# Refining a two-helix contact surface on an OB-fold target

The target is the ChsH2 C-terminal OB-fold domain-containing protein from an Actinomycetes bacterium. The binder is a 94-residue helical minibinder.

Target sequence: MSDAEAPAPPAGLAPAERLAWHAARGEVAYTVDAGGVPVWPPQVGLDWRLSAGRGRIYTMTVMRPRGGEPRNLALIDLDEGLRIMSRVEGGPAAIGDAVSARFDDGVLVFVPA

Starting binder sequence, the first baseline: MDFIEIFYEEFSDFEDLTPEEQKPLKKFMDLLLELTEIAKTGDVEDFEKVMSELRKLVKSIKFSEENKEALEDFADIVIEYAKDRFEQQRRRRQ

Modelled complex:
């Protein structure tokens, strides 16, 4: 389990605002409870950690509702024990594949490792 | 990640839908949002109630087989996420 504290913003922020602040810095941040167990989404009063941004696709689907450009929606299991909803970019991907975080204009996505 | 934005990006042609198609899509998204919020409480009865309403809505939607499958696949991702959040919340409150 990572015990490295996440860098703190200069002023107190609500959890969603702090998450966005970390995203703007290219950081995948989360909170942990007193036992070090990850809590997602981040919650008030918990300690913050940074994820290395590595994980695997838990499940994914490709959406083509009206013949438009295909998109996907995915659940990613990060190595730290979080499950987050995101999108896989950058090439062919399948359930179980290793992925790493990338920020596109402050938006978290995942790419094949 | 806001799945609402992803949903409307994928359905950029939403205005081409008939009112009969648009109305259930909005309700579909509202139920998915409600499910993710109820998951934060860990309330089994409320969670199952919303799941039941969602199942009924999906059965009643008059879309092509292809479009219905796309909506079902989208919902499965969000439901799986909500179930994970639900179990996390129940464990923290035990």

The site on the target is mostly β-strand surface. Its centre is greasy, with M60, M63, L73, L75, M85 and V107, while Y58, T59 and T61 add polar groups. Three arginines, R71, R83 and R87, bring positive charge, and a loop holding W40, P41 and Q43 forms one edge.

The binder covers this surface with helix 1 and helix 4. From helix 1, F3, I6 and E10 touch the target; from helix 4, F74, I77, E80, Y81, D84, R85, Q88 and R92 do. M1, in the loop before helix 1, also takes part.

Everything said here about structure and binding comes from computed models; no experiment has tested any of it. Each design changes two binder residues and is compared with the baseline, which is replaced only when a design is predicted to be better.

## Y81->H with R85->F

These two mutations sit on helix 4, and together they are predicted to be severely damaging. In the baseline, Y81 hydrogen-bonds to the target's W40 and packs against W40, L75, I84 and M85. R85 also lies on W40 and hydrogen-bonds to its backbone. The model gives no dependable placement for H81 or F85, so their new contacts cannot be read. Histidine is smaller and more polar than tyrosine, which may suit this greasy patch less, but the two effects are not separated. The baseline stays.

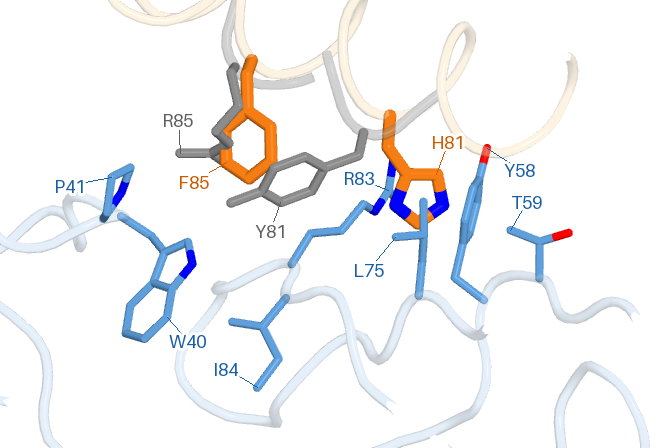
Y81->H and R85->F laid onto the earlier design's pose, near the target's W40, L75 and I84; the old side chains are gray, the new ones orange and the target's residues blue. Throughout, dashed lines are the polar contacts of just the one model drawn; the text follows the consensus of the predictions, so the two can differ.

## R85->Q with R90->V

Also on helix 4, this pair is predicted to be tolerated, with affinity about unchanged. Q85 gives up R85's contacts with the target's W40 and rests on P41 instead. Position 90 has no steady target contact before or after. Elsewhere, D84 loses its salt bridge with the target's R83, while M1 reaches R87 and E10 hydrogen-bonds to the backbone of R64. These gains and losses may roughly cancel. The baseline stays.

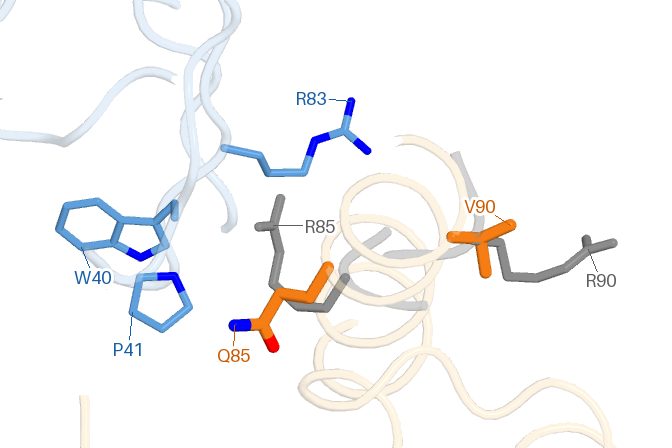
R85->Q and R90->V, with the target's W40, P41 and R83.

## E10->L with D84->S

One mutation is on helix 1 and the other on helix 4, and the modelled interaction is about as strong as before. L10 keeps E10's contacts with the target's M63 and R71. At position 84, aspartate's salt bridge with the target's R83 disappears, and serine makes only marginal contact there. Leucine's nonpolar side chain suits M63, which may help offset the lost charge pairing. The baseline stays.

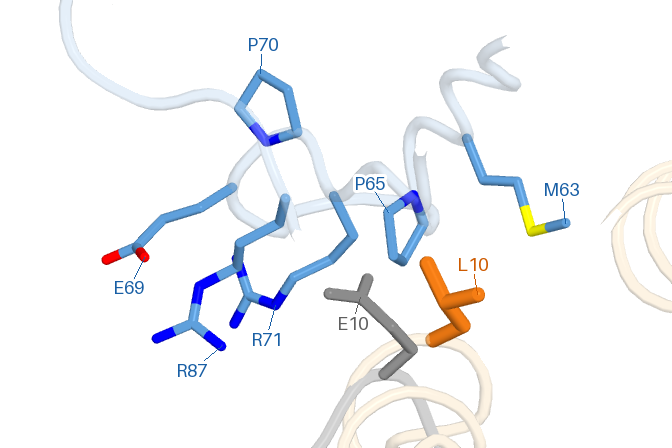
E10->L, with the target's M63, R71 and R87 among the residues drawn.

## M1->L with L17->A

Both positions are in loops, and the pair is expected to reduce affinity. L1 still packs on the target's M85 but no longer on S86. Residue 17 has no steady target contact in either version. The wider losses are more telling: F3 leaves M85, Y81 loses its hydrogen bond to W40, and R85 no longer packs on W40. The contacts do not show which mutation sets this off. The baseline stays.

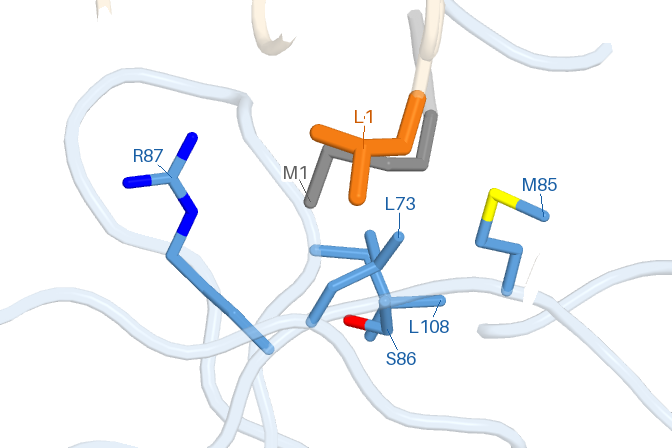
M1->L, with the target's L73, M85, S86, R87 and L108.

## I6->Y with F74->E

With one mutation on each contact helix, this design is predicted to bind far more weakly. Y6 keeps I6's contact with the target's L73 and adds a hydrogen bond to the backbone of N72. E74 still touches M63 and L73, as F74 does. D13 even gains a salt bridge with R71, and D73 a hydrogen bond to T61, but M1 loses M85 and S86, and Y81 loses its hydrogen bond to W40. A likely problem is the negative charge that E74 places against nonpolar M63 and L73, though I6->Y is not tested separately. The baseline stays.

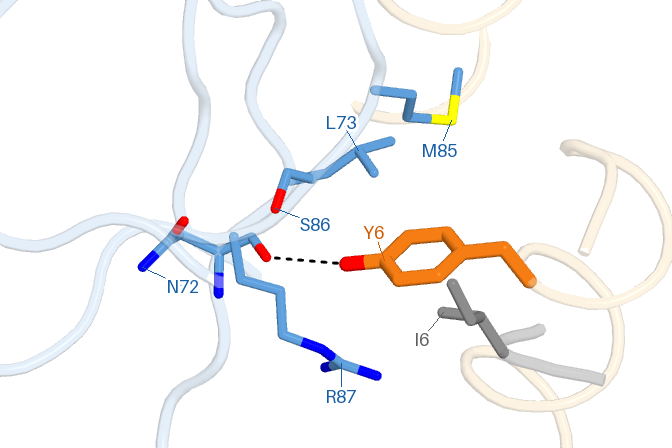
I6->Y, with the old binder laid onto the new pose, near the target's N72, L73 and M85.

## E9->K with R85->L

Here helix 1 and helix 4 each change once, and the modelled interaction gets stronger. E9 only grazes the target's R87, and K9 has no steady contact. L85 keeps packing on W40 but lacks R85's hydrogen bond to that residue's backbone. The binder also shifts: F3 now reaches L73, S86 and R87, while M1 leaves M85 and S86. Leucine's nonpolar side chain may suit W40's large aromatic surface, but the gain belongs to the pair. Both mutations are carried forward in the new baseline.

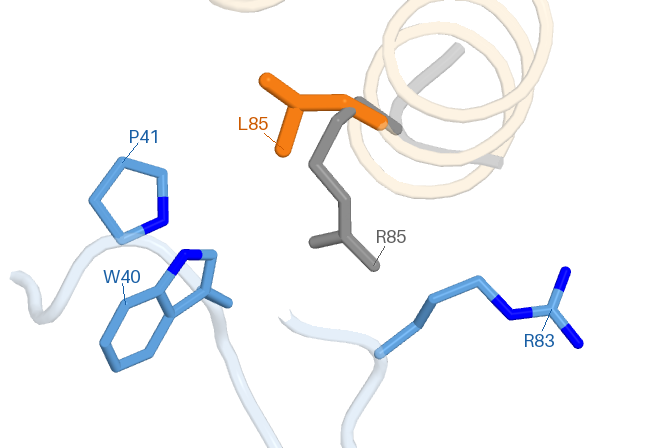
R85->L, with the target's W40, P41 and R83.

## D73->F with Y81->M

Both mutations are on helix 4, and the pair is predicted to be strongly damaging. In the baseline, D73 packs on the target's T61, while Y81 hydrogen-bonds to W40 and packs on L75 and M85. Neither new side chain has a reliable modelled position. Methionine is nonpolar but cannot make tyrosine's hydrogen bond, one plausible part of the loss; D73->F may contribute too. The baseline stays.

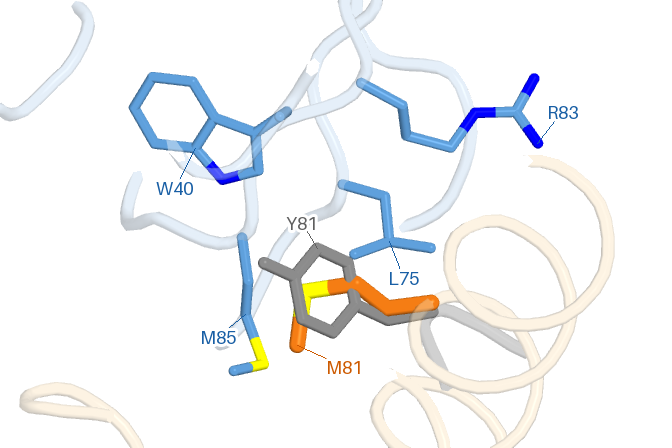
Y81->M laid onto the earlier design's pose, with the target's W40, L75, R83 and M85.

## S64->E with D84->T

This design changes a loop residue and a helix 4 residue, and it is predicted to be advantageous. Position 64 has no steady target contact before or after, so the contacts do not reveal what E64 contributes. At position 84, aspartate's salt bridge with the target's R83 gives way to threonine's hydrogen bond and packing on the same arginine. M1 gains V107, and F7 gains T61 and R71, while F3 loses L73. Threonine, small and polar with a methyl group, can offer R83 both kinds of contact. Both mutations join the baseline.

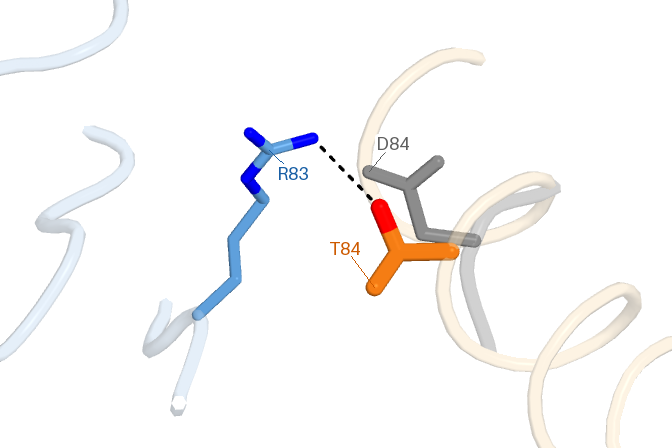
D84->T, with the target's R83.

## F11->R with I77->L

Helix 1 and helix 4 each lose a nonpolar residue to a new side chain, and binding is predicted to weaken greatly. F11 packs on the target's M63, whereas R11 only brushes P65. L77 keeps T59, M60, L73 and L75, gains A74 and M85, and loses T61. M1 and F3 both lose V107, and F7 loses T61. Replacing a nonpolar ring with a charged chain beside M63 is a likely cost, but the share due to I77->L is unknown. The baseline stays.

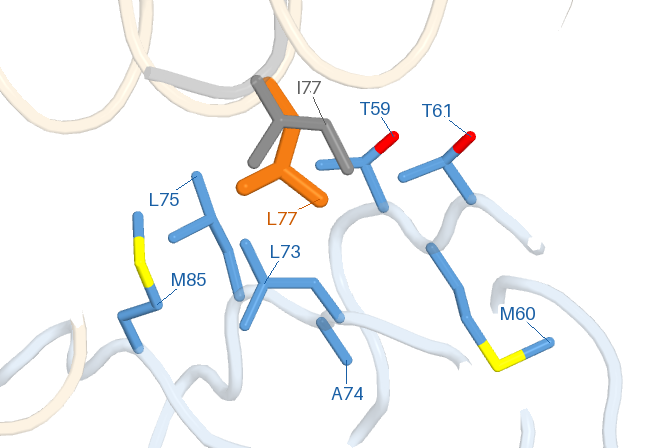
I77->L, with the target's T59, M60, T61, L73, A74, L75 and M85.

## F14->L with E80->H

This pair, one mutation per contact helix, is expected to reduce affinity. F14 packs on the target's M63 and P65, but L14 reaches only P65. E80 hydrogen-bonds to Y58 and packs on Y58 and L75; H80 retains only the packing on Y58. Both positions lose contacts, and leucine's smaller side chain may explain the loss at M63. The baseline stays.

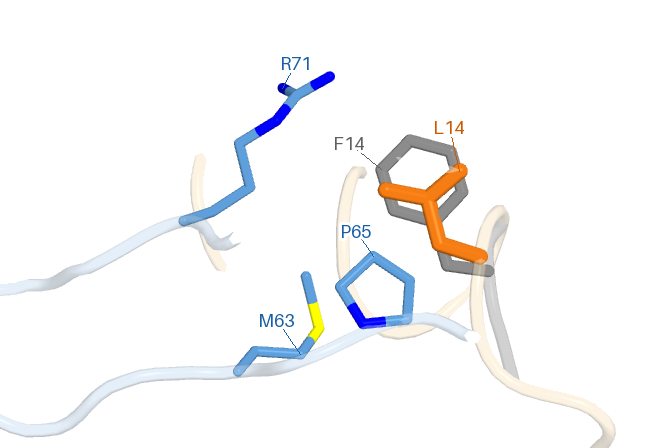
F14->L, with the target's M63, P65 and R71.

## E15->Q with I77->Q

With these mutations on helices 1 and 4, the modelled interaction becomes much weaker. Residue 15 has no steady target contact in either version. I77 packs on the target's T59, M60, T61, L73 and L75. Q77 hydrogen-bonds to T59 and T61 but packs only on T59 and L75, and F7 loses T61. Glutamine's polar end probably fits poorly among M60, L73 and L75, even with hydrogen bonds gained. The baseline stays.

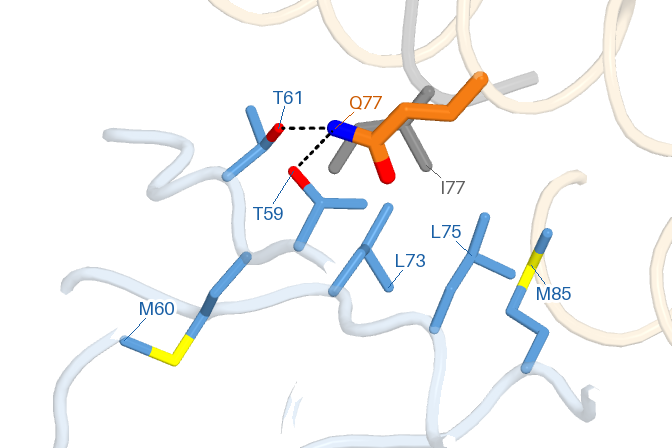
I77->Q, with the target's T59, M60, T61, L73, L75 and M85.

## E10->L with Q88->K

One mutation falls on helix 1 and one on helix 4, and the design is predicted to bind far more weakly. In this baseline, E10 forms salt bridges with the target's R71 and R87. L10 packs on R71, N72 and L73 but cannot pair with either charge. Q88 packs on V39 and hydrogen-bonds to W40's backbone, while K88 has no steady contact. The pose shifts as well, and F3 loses S86, R87 and V107. Lost charge pairing is a reasonable partial explanation. The baseline stays.

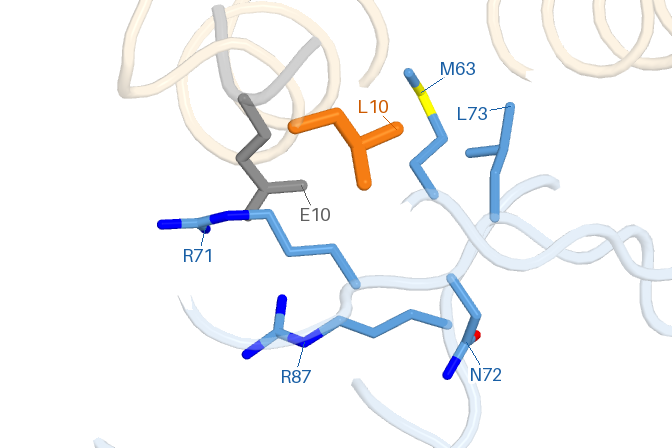
E10->L, with the target's M63, R71, N72, L73 and R87.

## I4->M with E15->I

Both mutations are on helix 1, and together they are predicted to be highly damaging. I4 packs on the target's M85, and M4 has no steady contact. Position 15 touches nothing steadily before or after. F3 also loses S86, R87 and V107. Methionine is as nonpolar as isoleucine, so polarity does not explain the result, and the contacts leave the cause open. The baseline stays.

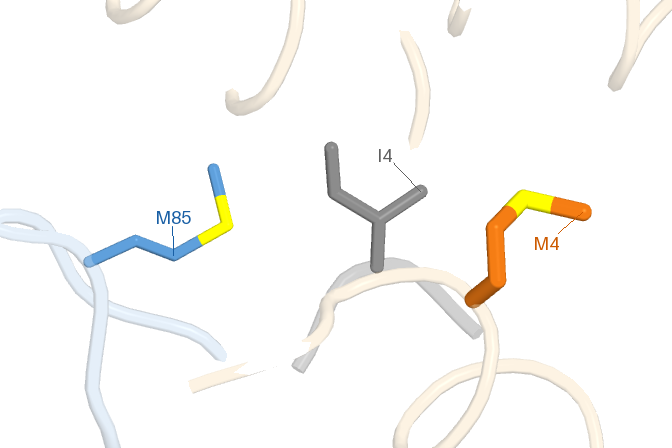
I4->M, with the target's M85.

## F3->L with F74->V

A phenylalanine on each contact helix becomes a smaller nonpolar residue, and affinity is expected to fall sharply. F3 packs on the target's M85, S86, R87 and V107; L3 has no steady contact. F74 packs on L73, whereas V74 meets M63. M1, I4 and F7 also lose contacts, although D73 gains a hydrogen bond to T61. Reduced size and the loss of aromatic rings probably matter, but the two positions change together. The baseline stays.

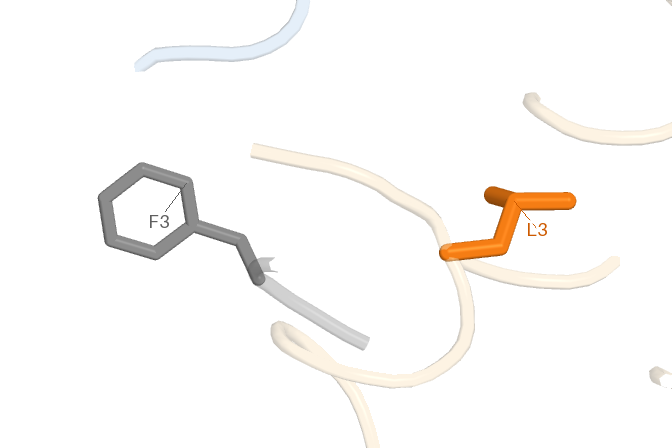
F3->L, with the old binder laid onto the new pose; no target residue is close enough to be drawn.

## F3->I with A70->N

On helices 1 and 4, these mutations are predicted to weaken binding severely. I3 only skims the target's M85, losing F3's broader packing. N70 gains a hydrogen bond to the backbone of R64, where A70 has no steady contact. The pose shifts: F74 reaches M63, but M1 loses V107, F7 loses T61 and F14 loses P65. Isoleucine's smaller side chain may not fill phenylalanine's place. The baseline stays.

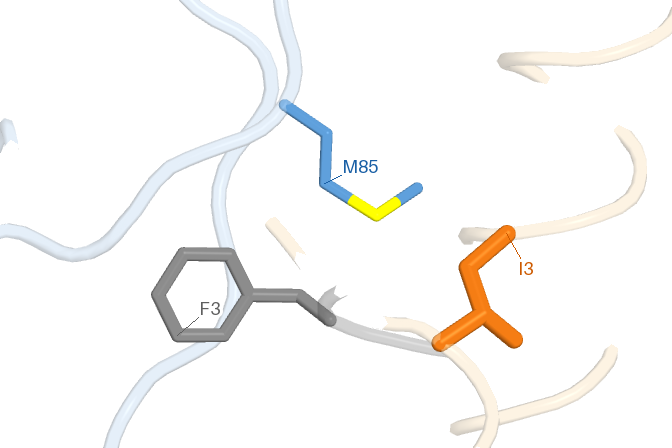
F3->I, with the old binder laid onto the new pose, near the target's M85.

## F3->I with Q88->S

This pair also spans helices 1 and 4, and the modelled interaction is far weaker. I3 holds on to the target's M85 and S86 but loses R87 and V107. S88 barely meets W40, giving up Q88's packing on V39 and its hydrogen bond to W40's backbone. F74, Y81 and L85 gain contacts, while M1 and F7 lose some. Both new side chains are smaller, which fits the lost reach. The baseline stays.

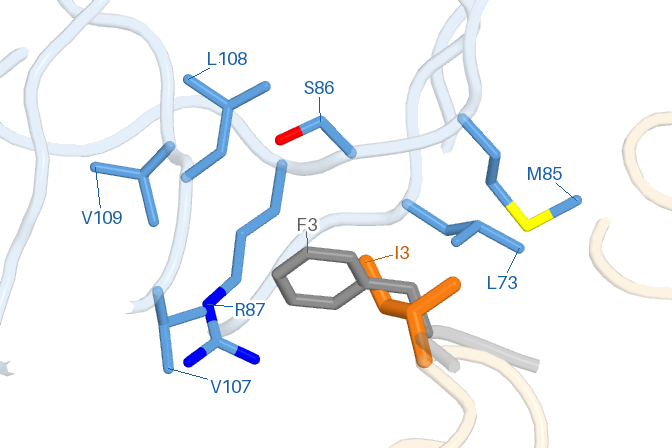
F3->I, with the target's M85, S86, R87 and V107 among the residues drawn.

## I6->E with D73->N

With one mutation on helix 1 and one on helix 4, this design is predicted to bind more weakly. I6 only grazes the target's R87, while E6 forms a salt bridge with R71. N73 packs on T61, which D73 barely meets. F7, however, loses T61 and N72. The new charge pair is chemically sensible but apparently does not make up for what changes elsewhere. The baseline stays.

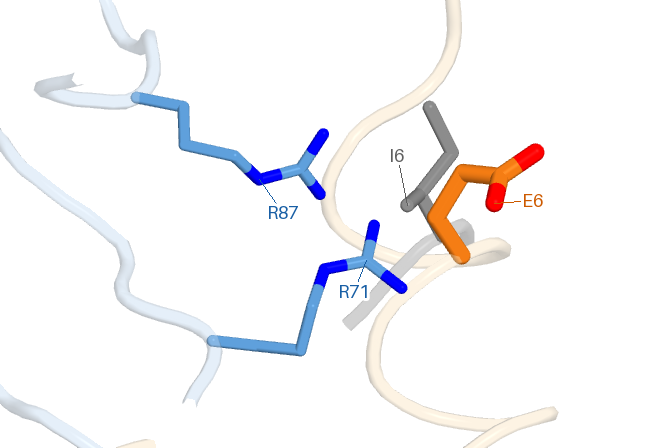
I6->E, with the target's R71 and R87.

## The final design

The best design overall is therefore the baseline carrying E9->K, R85->L, S64->E and D84->T. It is predicted to bind far more tightly than the starting binder.

Final binder sequence: MDFIEIFYKEFSDFEDLTPEEQKPLKKFMDLLLELTEIAKTGDVEDFEKVMSELRKLVKSIKFEEENKEALEDFADIVIEYAKTLFEQQRRRRQ

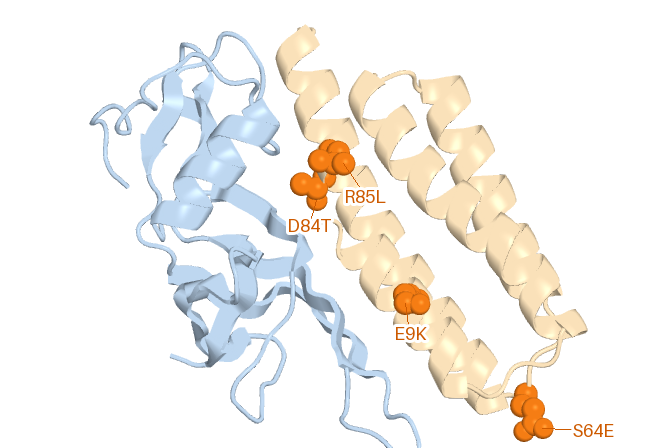
The whole final complex, with the target in pale blue, the binder in pale orange and the side chains that differ from the start as orange spheres.

## What this target wants from a binder

The predictions favor a nonpolar, largely aromatic face on helix 1. F3 covers the target's M85, S86, R87 and V107, and every design with leucine or isoleucine there is predicted to be much weaker, though always alongside a second mutation. F7, F11 and F14 extend this face over T61, M63, P65 and L73. I4 adds packing on M85.

On helix 4, I77 fills the centre, around M60, L73 and L75. Both leucine and glutamine there accompany large predicted losses, so a nonpolar side chain looks necessary but perhaps not sufficient. Y81 packs on L75 and M85, and neither histidine nor methionine replaces it successfully in the pairs tried. F74 is best kept nonpolar and aromatic, with the same caution about paired mutations.

Around this core, polar groups should match their neighbours. E10 suits R71 and R87 in the final pose, although leucine was tolerated there in the starting one. E80 serves Y58, Q88 serves V39 and W40's backbone, and T84 serves R83. L85 appears to suit W40, but its benefit was seen only together with E9->K.

The main things to avoid are charge against the greasy centre, smaller replacements for F3, and trading established packing for a single new hydrogen bond or salt bridge. Because the mutations came in pairs, these remain modelled tendencies rather than proven rules for each residue.